Scientist: The target is an antitoxin SocA-like Panacea domain-containing protein from Lactobacillales: MLFGSTTGWAVFLVKEIPGIVTLSAGKHKSYTVNKRRLCTMATKVYAAMTIANWFLVRHAAEMRADDGIDPMTQMKLHKLLYYAQGVHLAVTDAPLFSDDLLAWQHGPVVRSLYDRYKGQRTLDTPITAQEAADYDQVESDQNAAEILEAVYDRYGEYSAAQLREMTHAEAPWAETPHNEVISQDLIERFFKQNIVIQ

The starting binder is a nanobody: QVQLQESGGGLVQPGGSLRLSCAASGFTSNLGALSWVRQAPGEGREWVSAIVVSVDLTYYADSVKGRFTIARDNVKNTLYLLMDSLKSDDTAVYYCARGEDSDDDPEPSRIWGQGTQVTVSS

Predicted starting complex, target first:
């Protein structure tokens, strides 16, 4: 009984402190997410656009700090969403956002994001009030914010073309027929096996 | 148009080794991301291993970690799969695969080779 649902909140808090989780960085460096601070019971599931807006605001700050950094592209934004979902699934066993990831020719894509930015390759417009509000909402969720910062640090340095090549090599895209939904179970399994080190 | 040709399959005993090759031709740029996929009789395709040369990343399915090694010869544009400690469960047709590089809209195709048979039996 004590290991059942009657202590669900308390049980999640105890399991919430398992130690440090590391993102694989190939041969160059590893990125670490402190799993001990994560609250798996209370994770919010966002719309993918809300998470996309976090990345847009975060990247705009990077561009203000370094004029050598290119504007965000739609293709890169889709890939960052994929990695954010995968890390979140692998660390928390729950999705970060509710939208499906589809297996398109150039890698995983979120339909609603594609429709929003259709015809735009570079996302170089000034940050809107809504985008800033979405950023603040996500930043108030320490679990999501830590995962997103780690994903941005790990994958934000790659070009869109490099991220496309990486996703083409990964089981989630490779095993999913064109234009079908990439299952969350497949994403979670691959990320636990190859990306998130516990 | 990219063409992929696998070779190096054969019959081996459990615990044996094989080296598969995937020769790529007809491409306009580097090999990019290449993967090995296998299909056992009566089963679906199973992703095995992949390499992303541009970022120096390799990936393995848990079923083959520590036994298989993916490698590449940049000069010959050839992908290898070094298979050690083979088990009966590794019996399958092995394919190399690449996502097709095309323009704007999503395309349904991935580029596959013809496959090479690996049989692990005593």
């Amino acid at each position: 009984m004590l290991f059942g649902s009657t202590t669900g909140w308390a049980v999640f808090l105890v399991k919430e402190i398992p130690g440090i989780v590391t993102l694989s960085a190939g041969k160059h460096k590893s990125y670490t997410v402190n799993k001990r601070r994560l609250c798996t019971m209370a994770t919010k599931v966002y719309a993918a656009m809300t998470i996309a807006n976090w990345f847009l605001v975060r990247h705009a700050a990077e561009m203000r700090a370094d004029d050598g950094i290119d504007p965000m592209t739609q293709m890169k934004l889709h890939k960052l969403l994929y990695y954010a979902q995968g890390v979140h699934l692998a660390v928390t066993d729950a999705p970060l956002f509710s939208d499906d990831l589809l297996a398109w020719q150039h890698g995983p894509v979120v339909r609603s994001l594609y429709d929003r930015y259709k015809g735009q390759r570079t996302l170089d417009t000034p940050i809107t009030a809504q985008e800033a509000a979405d950023y603040d909402q996500v930043e108030s969720d320490q679990n999501a914010a830590e995962i997103l910062e780690a994903v941005y640090d790990r994958y934000g340095e790659y070009s869109a073309a490099q991220l496309r090549e990486m996703t083409h090599a990964e089981a989630p895209w490779a095993e999913t027929p064109h234009n079908e939904v990439i299952s969350q179970d497949l994403i979670e399994r691959f990320f636990k096996q190859n990306i998130v080190i516990q | 148009q990219v063409q992929l040709q696998e070779s190096g399959g054969g019959l081996v005993q459990p615990g044996g080794s094989l080296r598969l090759s995937c020769a790529a031709s007809g491409f306009t740029s580097n090999l990019g991301a290449l993967s090995w996929v296998r299909q056992a009789p009566g089963e679906g395709r199973e992703w095995v291993s992949a390499i992303v040369v541009s970022v120096d990343l390799t990936y393995y399915a848990d079923s083959v970690k520590g036994r298989f090694t993916i490698a590449r010869d940049n000069v010959k544009n050839t992908l290898y799969l070094l298979m050690d400690s083979l088990k009966s469960d590794d019996t399958a047709v092995y394919y190399c695969a690449r996502g097709e590089d095309s323009d704007d809209d999503p395309e349904p195709s991935r580029i596959w080779g013809q496959g090479t048979q690996v049989t692990v039996s005593s």

Numbering each chain sequentially, where do they meet?

Colleague: Mainly along the target's helices. The binder's CDR2 covers target Y158 through E170, framework W47 lies against target A171, E175 and F190, and CDR3 reaches target W173 and H178. All structures and binding outcomes here are computed estimates, and none has been measured.

Scientist: True or false: Y59G in the binder's CDR2 would cost it some binding.

Colleague: True, predicted binding falls sharply. Y59 hydrogen-bonds to target E170 and rests against F190, N194 and I195. Glycine has no side chain to do either job, and the variant has no reliable pose.

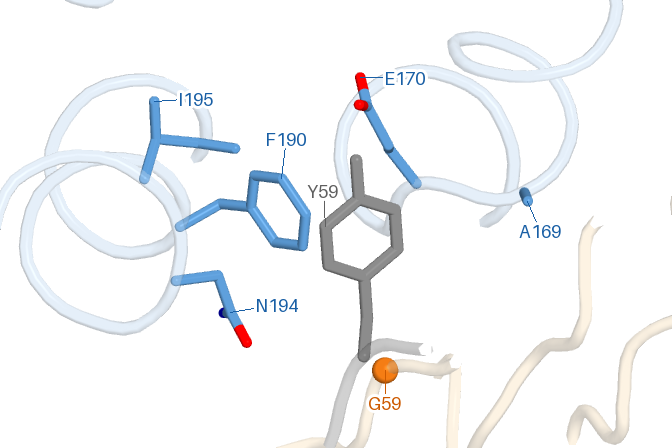
Y59G near target E170, F190, N194 and I195, with the old side chain gray, the new one orange and target residues blue. Dashes in these pictures mark polar contacts in a single prediction; the description keeps to bonds found in a majority of the models.

Scientist: Could V55E and D56Y in CDR2, with S102L in CDR3, boost binding?

Colleague: No, predicted binding is far weaker, with no trustworthy placement. V55 sits against target Y158, Q162 and M166, a largely nonpolar patch that may reject a charge. Binder D56 and S102 make little contact, but their mutations could contribute too.

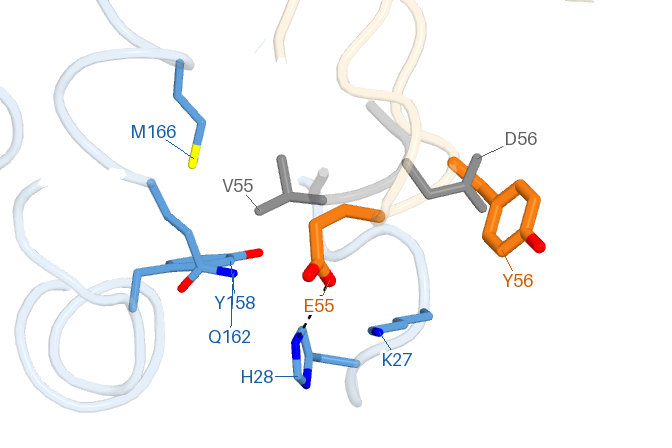
V55E and D56Y near target K27, H28, Y158, Q162 and M166.

Scientist: Is D101L in CDR3 an upgrade or a downgrade?

Colleague: Neither; it is predicted to be a sideways move. D101 only grazes target R164, and leucine finds no lasting partner. Binder R110 gains contact with target A174, but the starting design remains the parent.

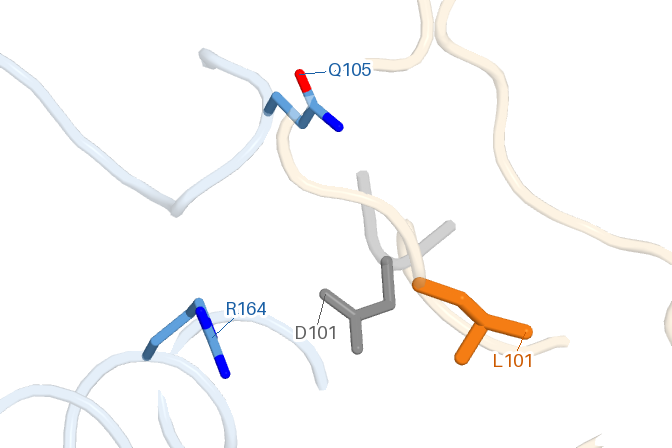
D101L near target Q105 and R164.

Scientist: True or false: V52K in CDR2 would weaken binding.

Colleague: True, modelled binding drops, and the pose becomes uncertain. V52 fits against target E165 and M166, where a long, charged lysine probably lacks room despite the nearby glutamate.

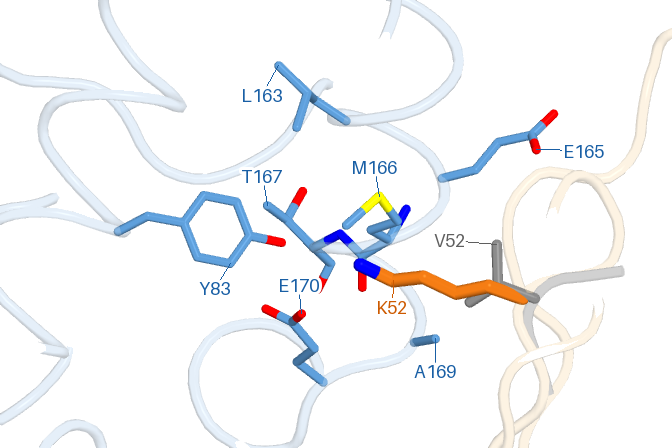
V52K laid onto the parent's pose, near target E165, M166, A169 and E170.

Scientist: Could P106E in CDR3 strengthen binding?

Colleague: Yes, predicted binding improves, and this variant becomes the parent. Both residues merely brush target Q105, so the contacts don't explain the gain.

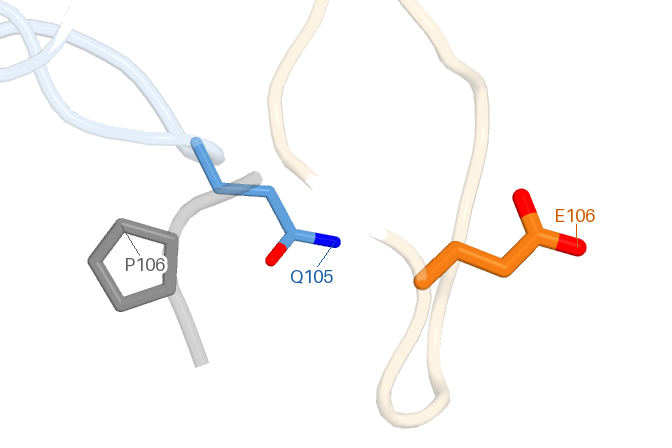
P106E near target Q105, with the old binder laid onto the new pose.

Scientist: Is L57I in CDR2, with D105E and P108K in CDR3, an upgrade or a downgrade?

Colleague: A predicted upgrade, and all three carry forward. I57 keeps leucine's contact with target M166, while the longer E105 newly reaches target H106. P108 only skims target Q105 in the parent, whereas K108 lies against target A103, W173 and H178 and hydrogen-bonds to the T176 backbone. Its own backbone bonds to target H178, and binder Y59 picks up target A169. The wider CDR3 contact plausibly helps, though no mutation is isolated.

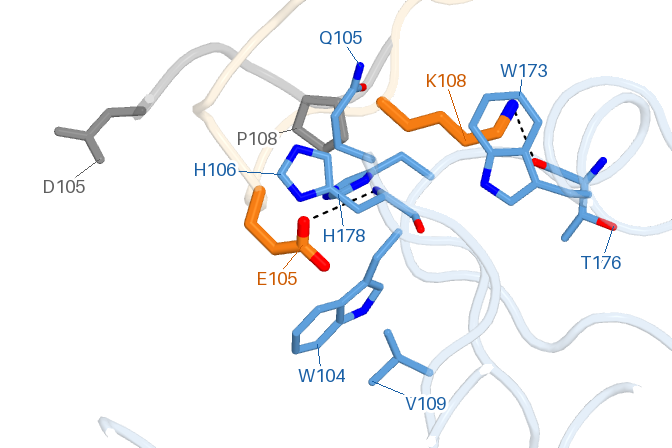
P108K and D105E near target H106, W173, T176 and H178.

Scientist: True or false: K108H with R110I, both in CDR3, would cost some binding.

Colleague: True, computed binding declines. H108 still meets target W173 and H178 but loses the T176 bond. R110 lies along target W173 and bonds to the A174 backbone, while isoleucine hardly reaches either. Both sites seem to suit long hydrogen-bond donors.

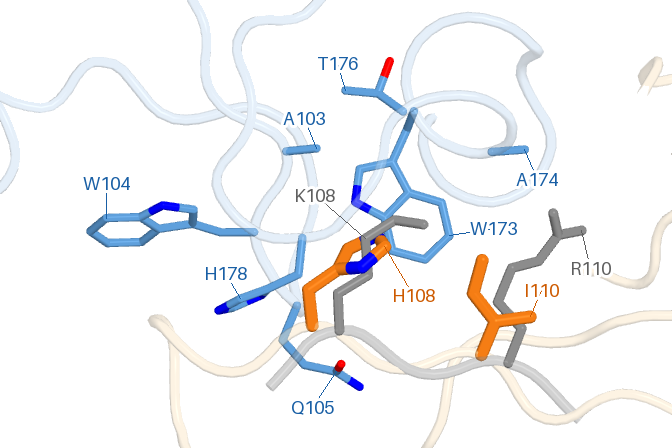
K108H and R110I near target W104, W173, A174, T176 and H178.

Scientist: Could D56S with K108T boost binding?

Colleague: No, it is expected to reduce binding. Position 56 has no stable contact either way. Threonine loses all of K108's contacts, probably because it is too short.

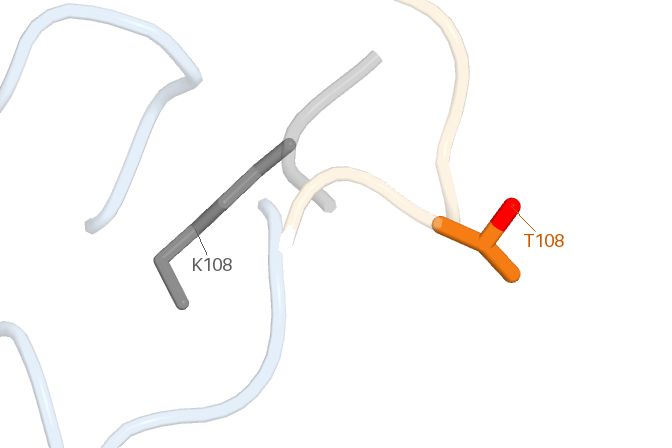
K108T, with the old binder laid onto the new pose and no target residue close enough to draw.

Scientist: Is D56K with Y59K an upgrade or a downgrade?

Colleague: A large predicted downgrade, with no dependable pose. D56 has no steady contact to lose, while lysine at 59 removes the ring lying against target F190 and I195. As with Y59G, that ring may matter, although D56K clouds the comparison.

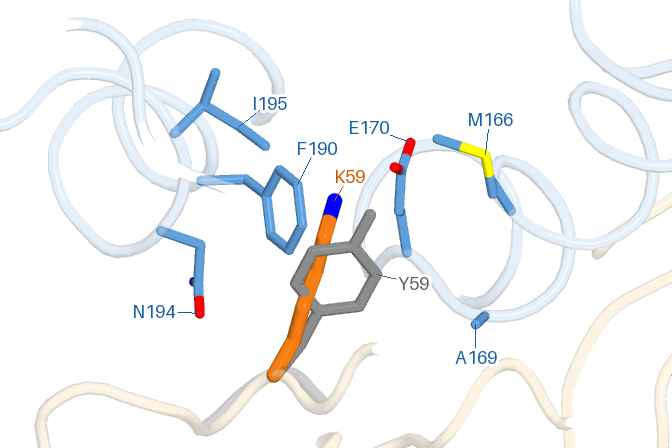
Y59K laid onto the parent's pose, near target E170, F190, N194 and I195.

Scientist: True or false: S54Q and T58A in CDR2, with E105R, would weaken binding.

Colleague: True, predicted binding falls, and the pose shifts. Q54 loses serine's hydrogen bond to target E165, R105 loses contact with target H106, and position 58 stays unengaged. A new backbone bond from binder A33 to target E165 apparently doesn't compensate.

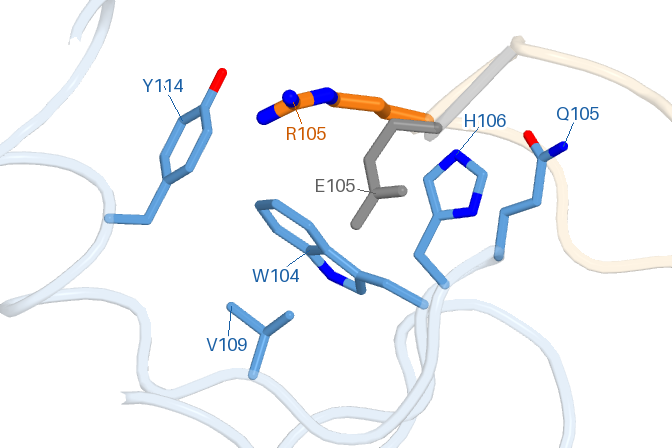
E105R near target W104, Q105 and H106.

Scientist: Could G99A with S102N, both in CDR3, improve binding?

Colleague: Yes, predicted binding rises greatly, making this the parent. Alanine adds a methyl against target H168, where glycine had no lasting contact. N102 keeps the parent serine's contact with target Q105 and backbone bond to H106. Binder E105 also gains a bond to the target Q105 backbone. Filling a small gap may help, but the credit belongs to the pair.

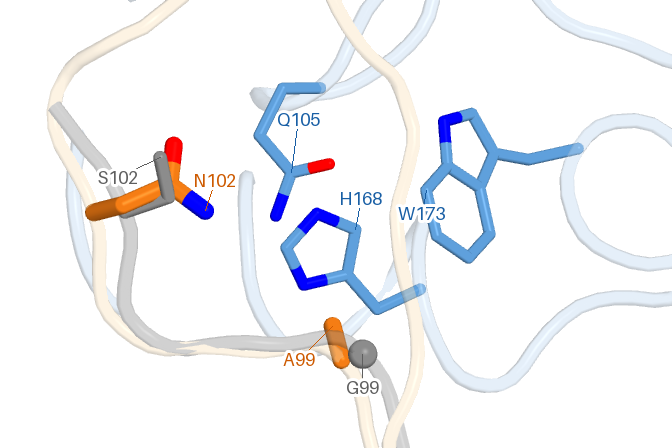
S102N and G99A near target Q105, H168 and W173.

Scientist: Is S35R in CDR1, with V55I and R110P, an upgrade or a downgrade?

Colleague: A downgrade in the predictions. R35 gains a bond to the target H168 backbone, but I55 loses target Q162, and proline gives up R110's hold on target W173 and A174. Binder I57 and E105 lose contacts too, so the blame can't be assigned.

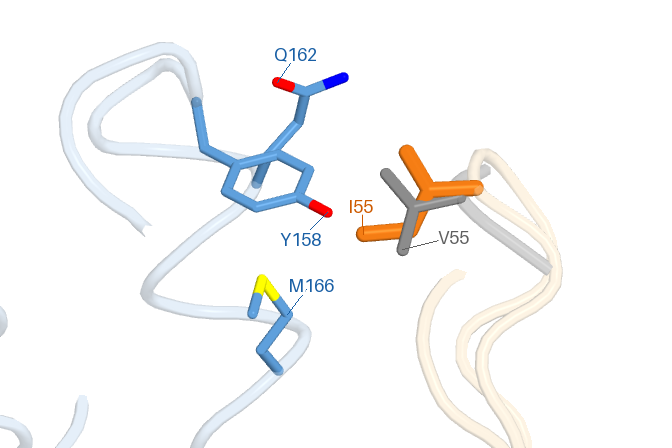
V55I near target Y158, Q162 and M166.

Scientist: True or false: S54G, with E100P in CDR3, would cost some binding.

Colleague: True, modelled binding weakens. Glycine lacks the hydroxyl that bonds to target E165. E100's backbone bond to target Q105 also goes, perhaps because proline has no amide hydrogen and restricts the loop. Binder N102 and E105 shed contacts as well.

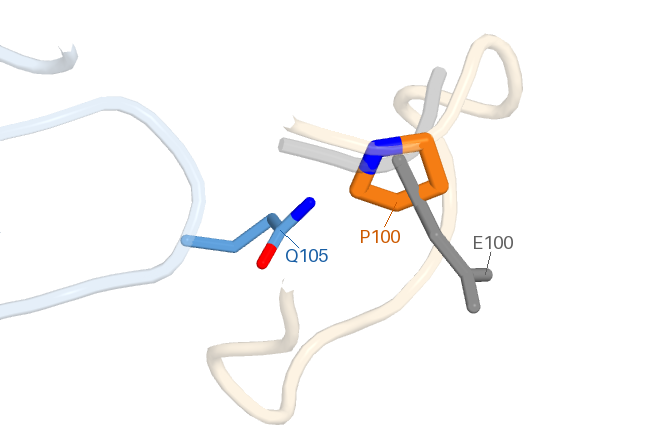
E100P near target Q105.

Scientist: Could G32K in CDR1, with V52T and N102S, boost binding?

Colleague: No, predicted binding drops. K32 puts a positive charge near target R164, which may repel it. T52 keeps valine's contacts but is more polar, and S102 lacks the backbone bond to target H106. New backbone bonds form elsewhere, while binder Y59 and Y60 lose links to target I195 and N194.

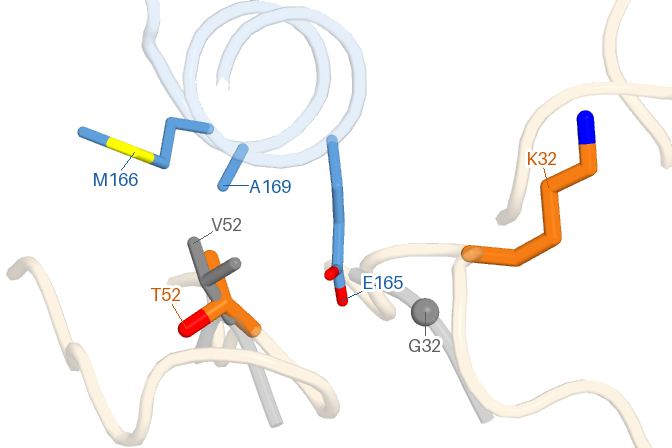
V52T and G32K near target E165, M166 and A169.

Scientist: Is V55S an upgrade or a downgrade?

Colleague: A predicted downgrade. Small, polar serine loses valine's contacts with target Y158, Q162 and M166, suggesting that this patch needs nonpolar cover.

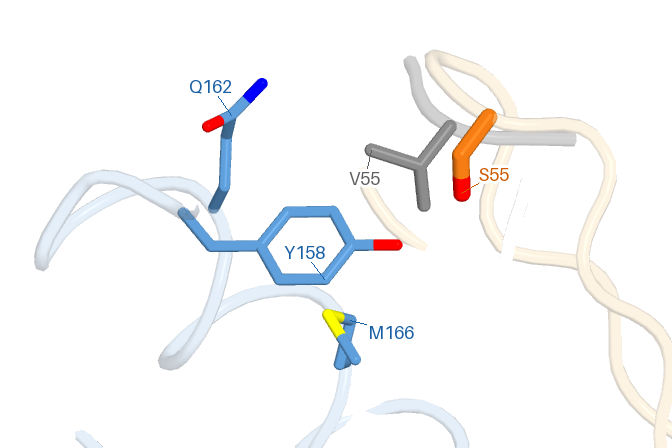
V55S near target Y158, Q162 and M166.

Scientist: True or false: N102D would weaken binding.

Colleague: False; predicted binding stays about level, and the parent is kept. Aspartate loses contact with target Q105 but retains the backbone bond to H106, so the side chain seems secondary here.

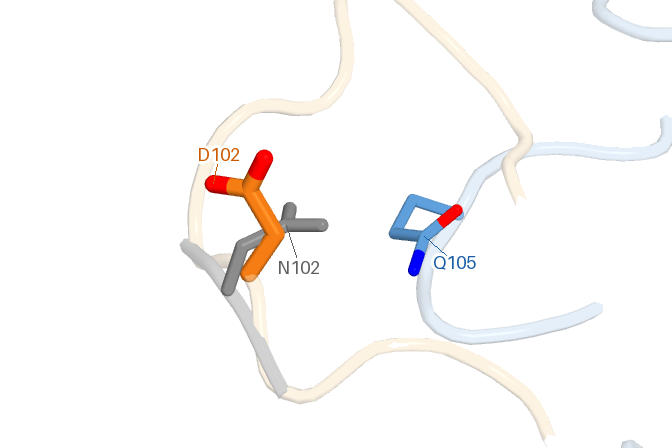
N102D near target Q105.

Scientist: Could G32M with E100Y strengthen binding?

Colleague: No, computed binding declines. M32 gains a backbone bond to target E165, but Y100 loses the one to target Q105. Binder N102 and E105 also lose contacts, so the bulky ring may unsettle CDR3, though neither mutation is isolated.

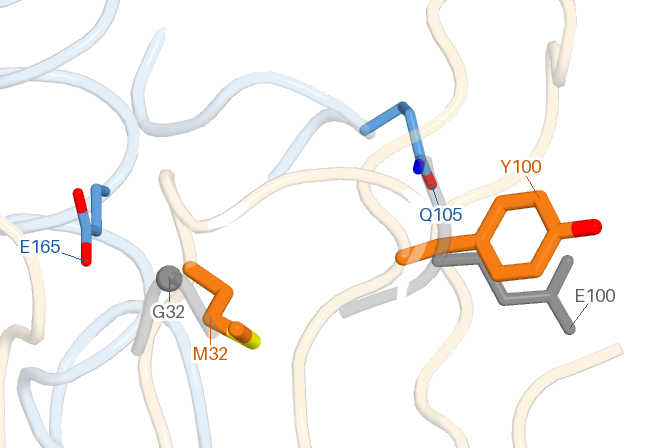
E100Y and G32M near target Q105 and E165.

Scientist: Which design comes out best?

Colleague: The one carrying L57I, G99A, S102N, D105E, P106E and P108K. It has a confidently modelled interface and is predicted to bind far better than the start: QVQLQESGGGLVQPGGSLRLSCAASGFTSNLGALSWVRQAPGEGREWVSAIVVSVDITYYADSVKGRFTIARDNVKNTLYLLMDSLKSDDTAVYYCARAEDNDDEEEKSRIWGQGTQVTVSS

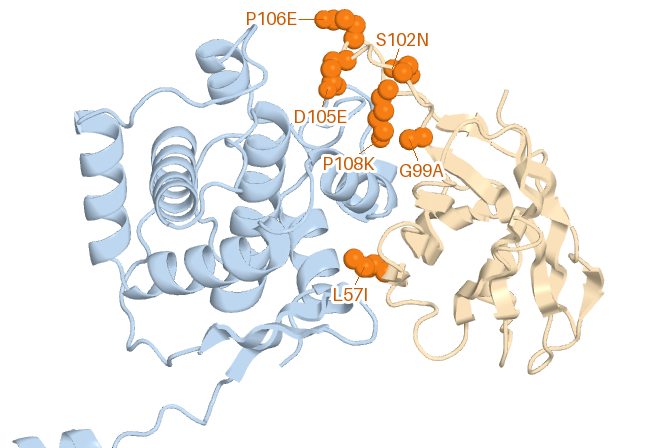
The final complex, with the target pale blue, the binder pale orange and side chains that differ from the start as orange spheres.

Scientist: What does this target want from a binder?

Colleague: Against its helices, the predictions favor aromatic Y59, compact nonpolar valines at 52 and 55, and a small hydrogen-bond donor at 54 for target E165. Binder W47 also makes broad contact, though no variant tests it.

In CDR3, they favor long donors at 108 and 110 that reach the target backbone around W173 to T176. They also favor glutamate at 106 and, as parts of combined changes, A99 against target H168 and E105 against target H106.

They argue against removing the ring at binder position 59, putting lysine at 52 or polar residues at 55, and shortening 108 or 110. Variants with proline or tyrosine at 100 also fare worse, which suggests preserving CDR3's backbone bonds to target Q105 and H106.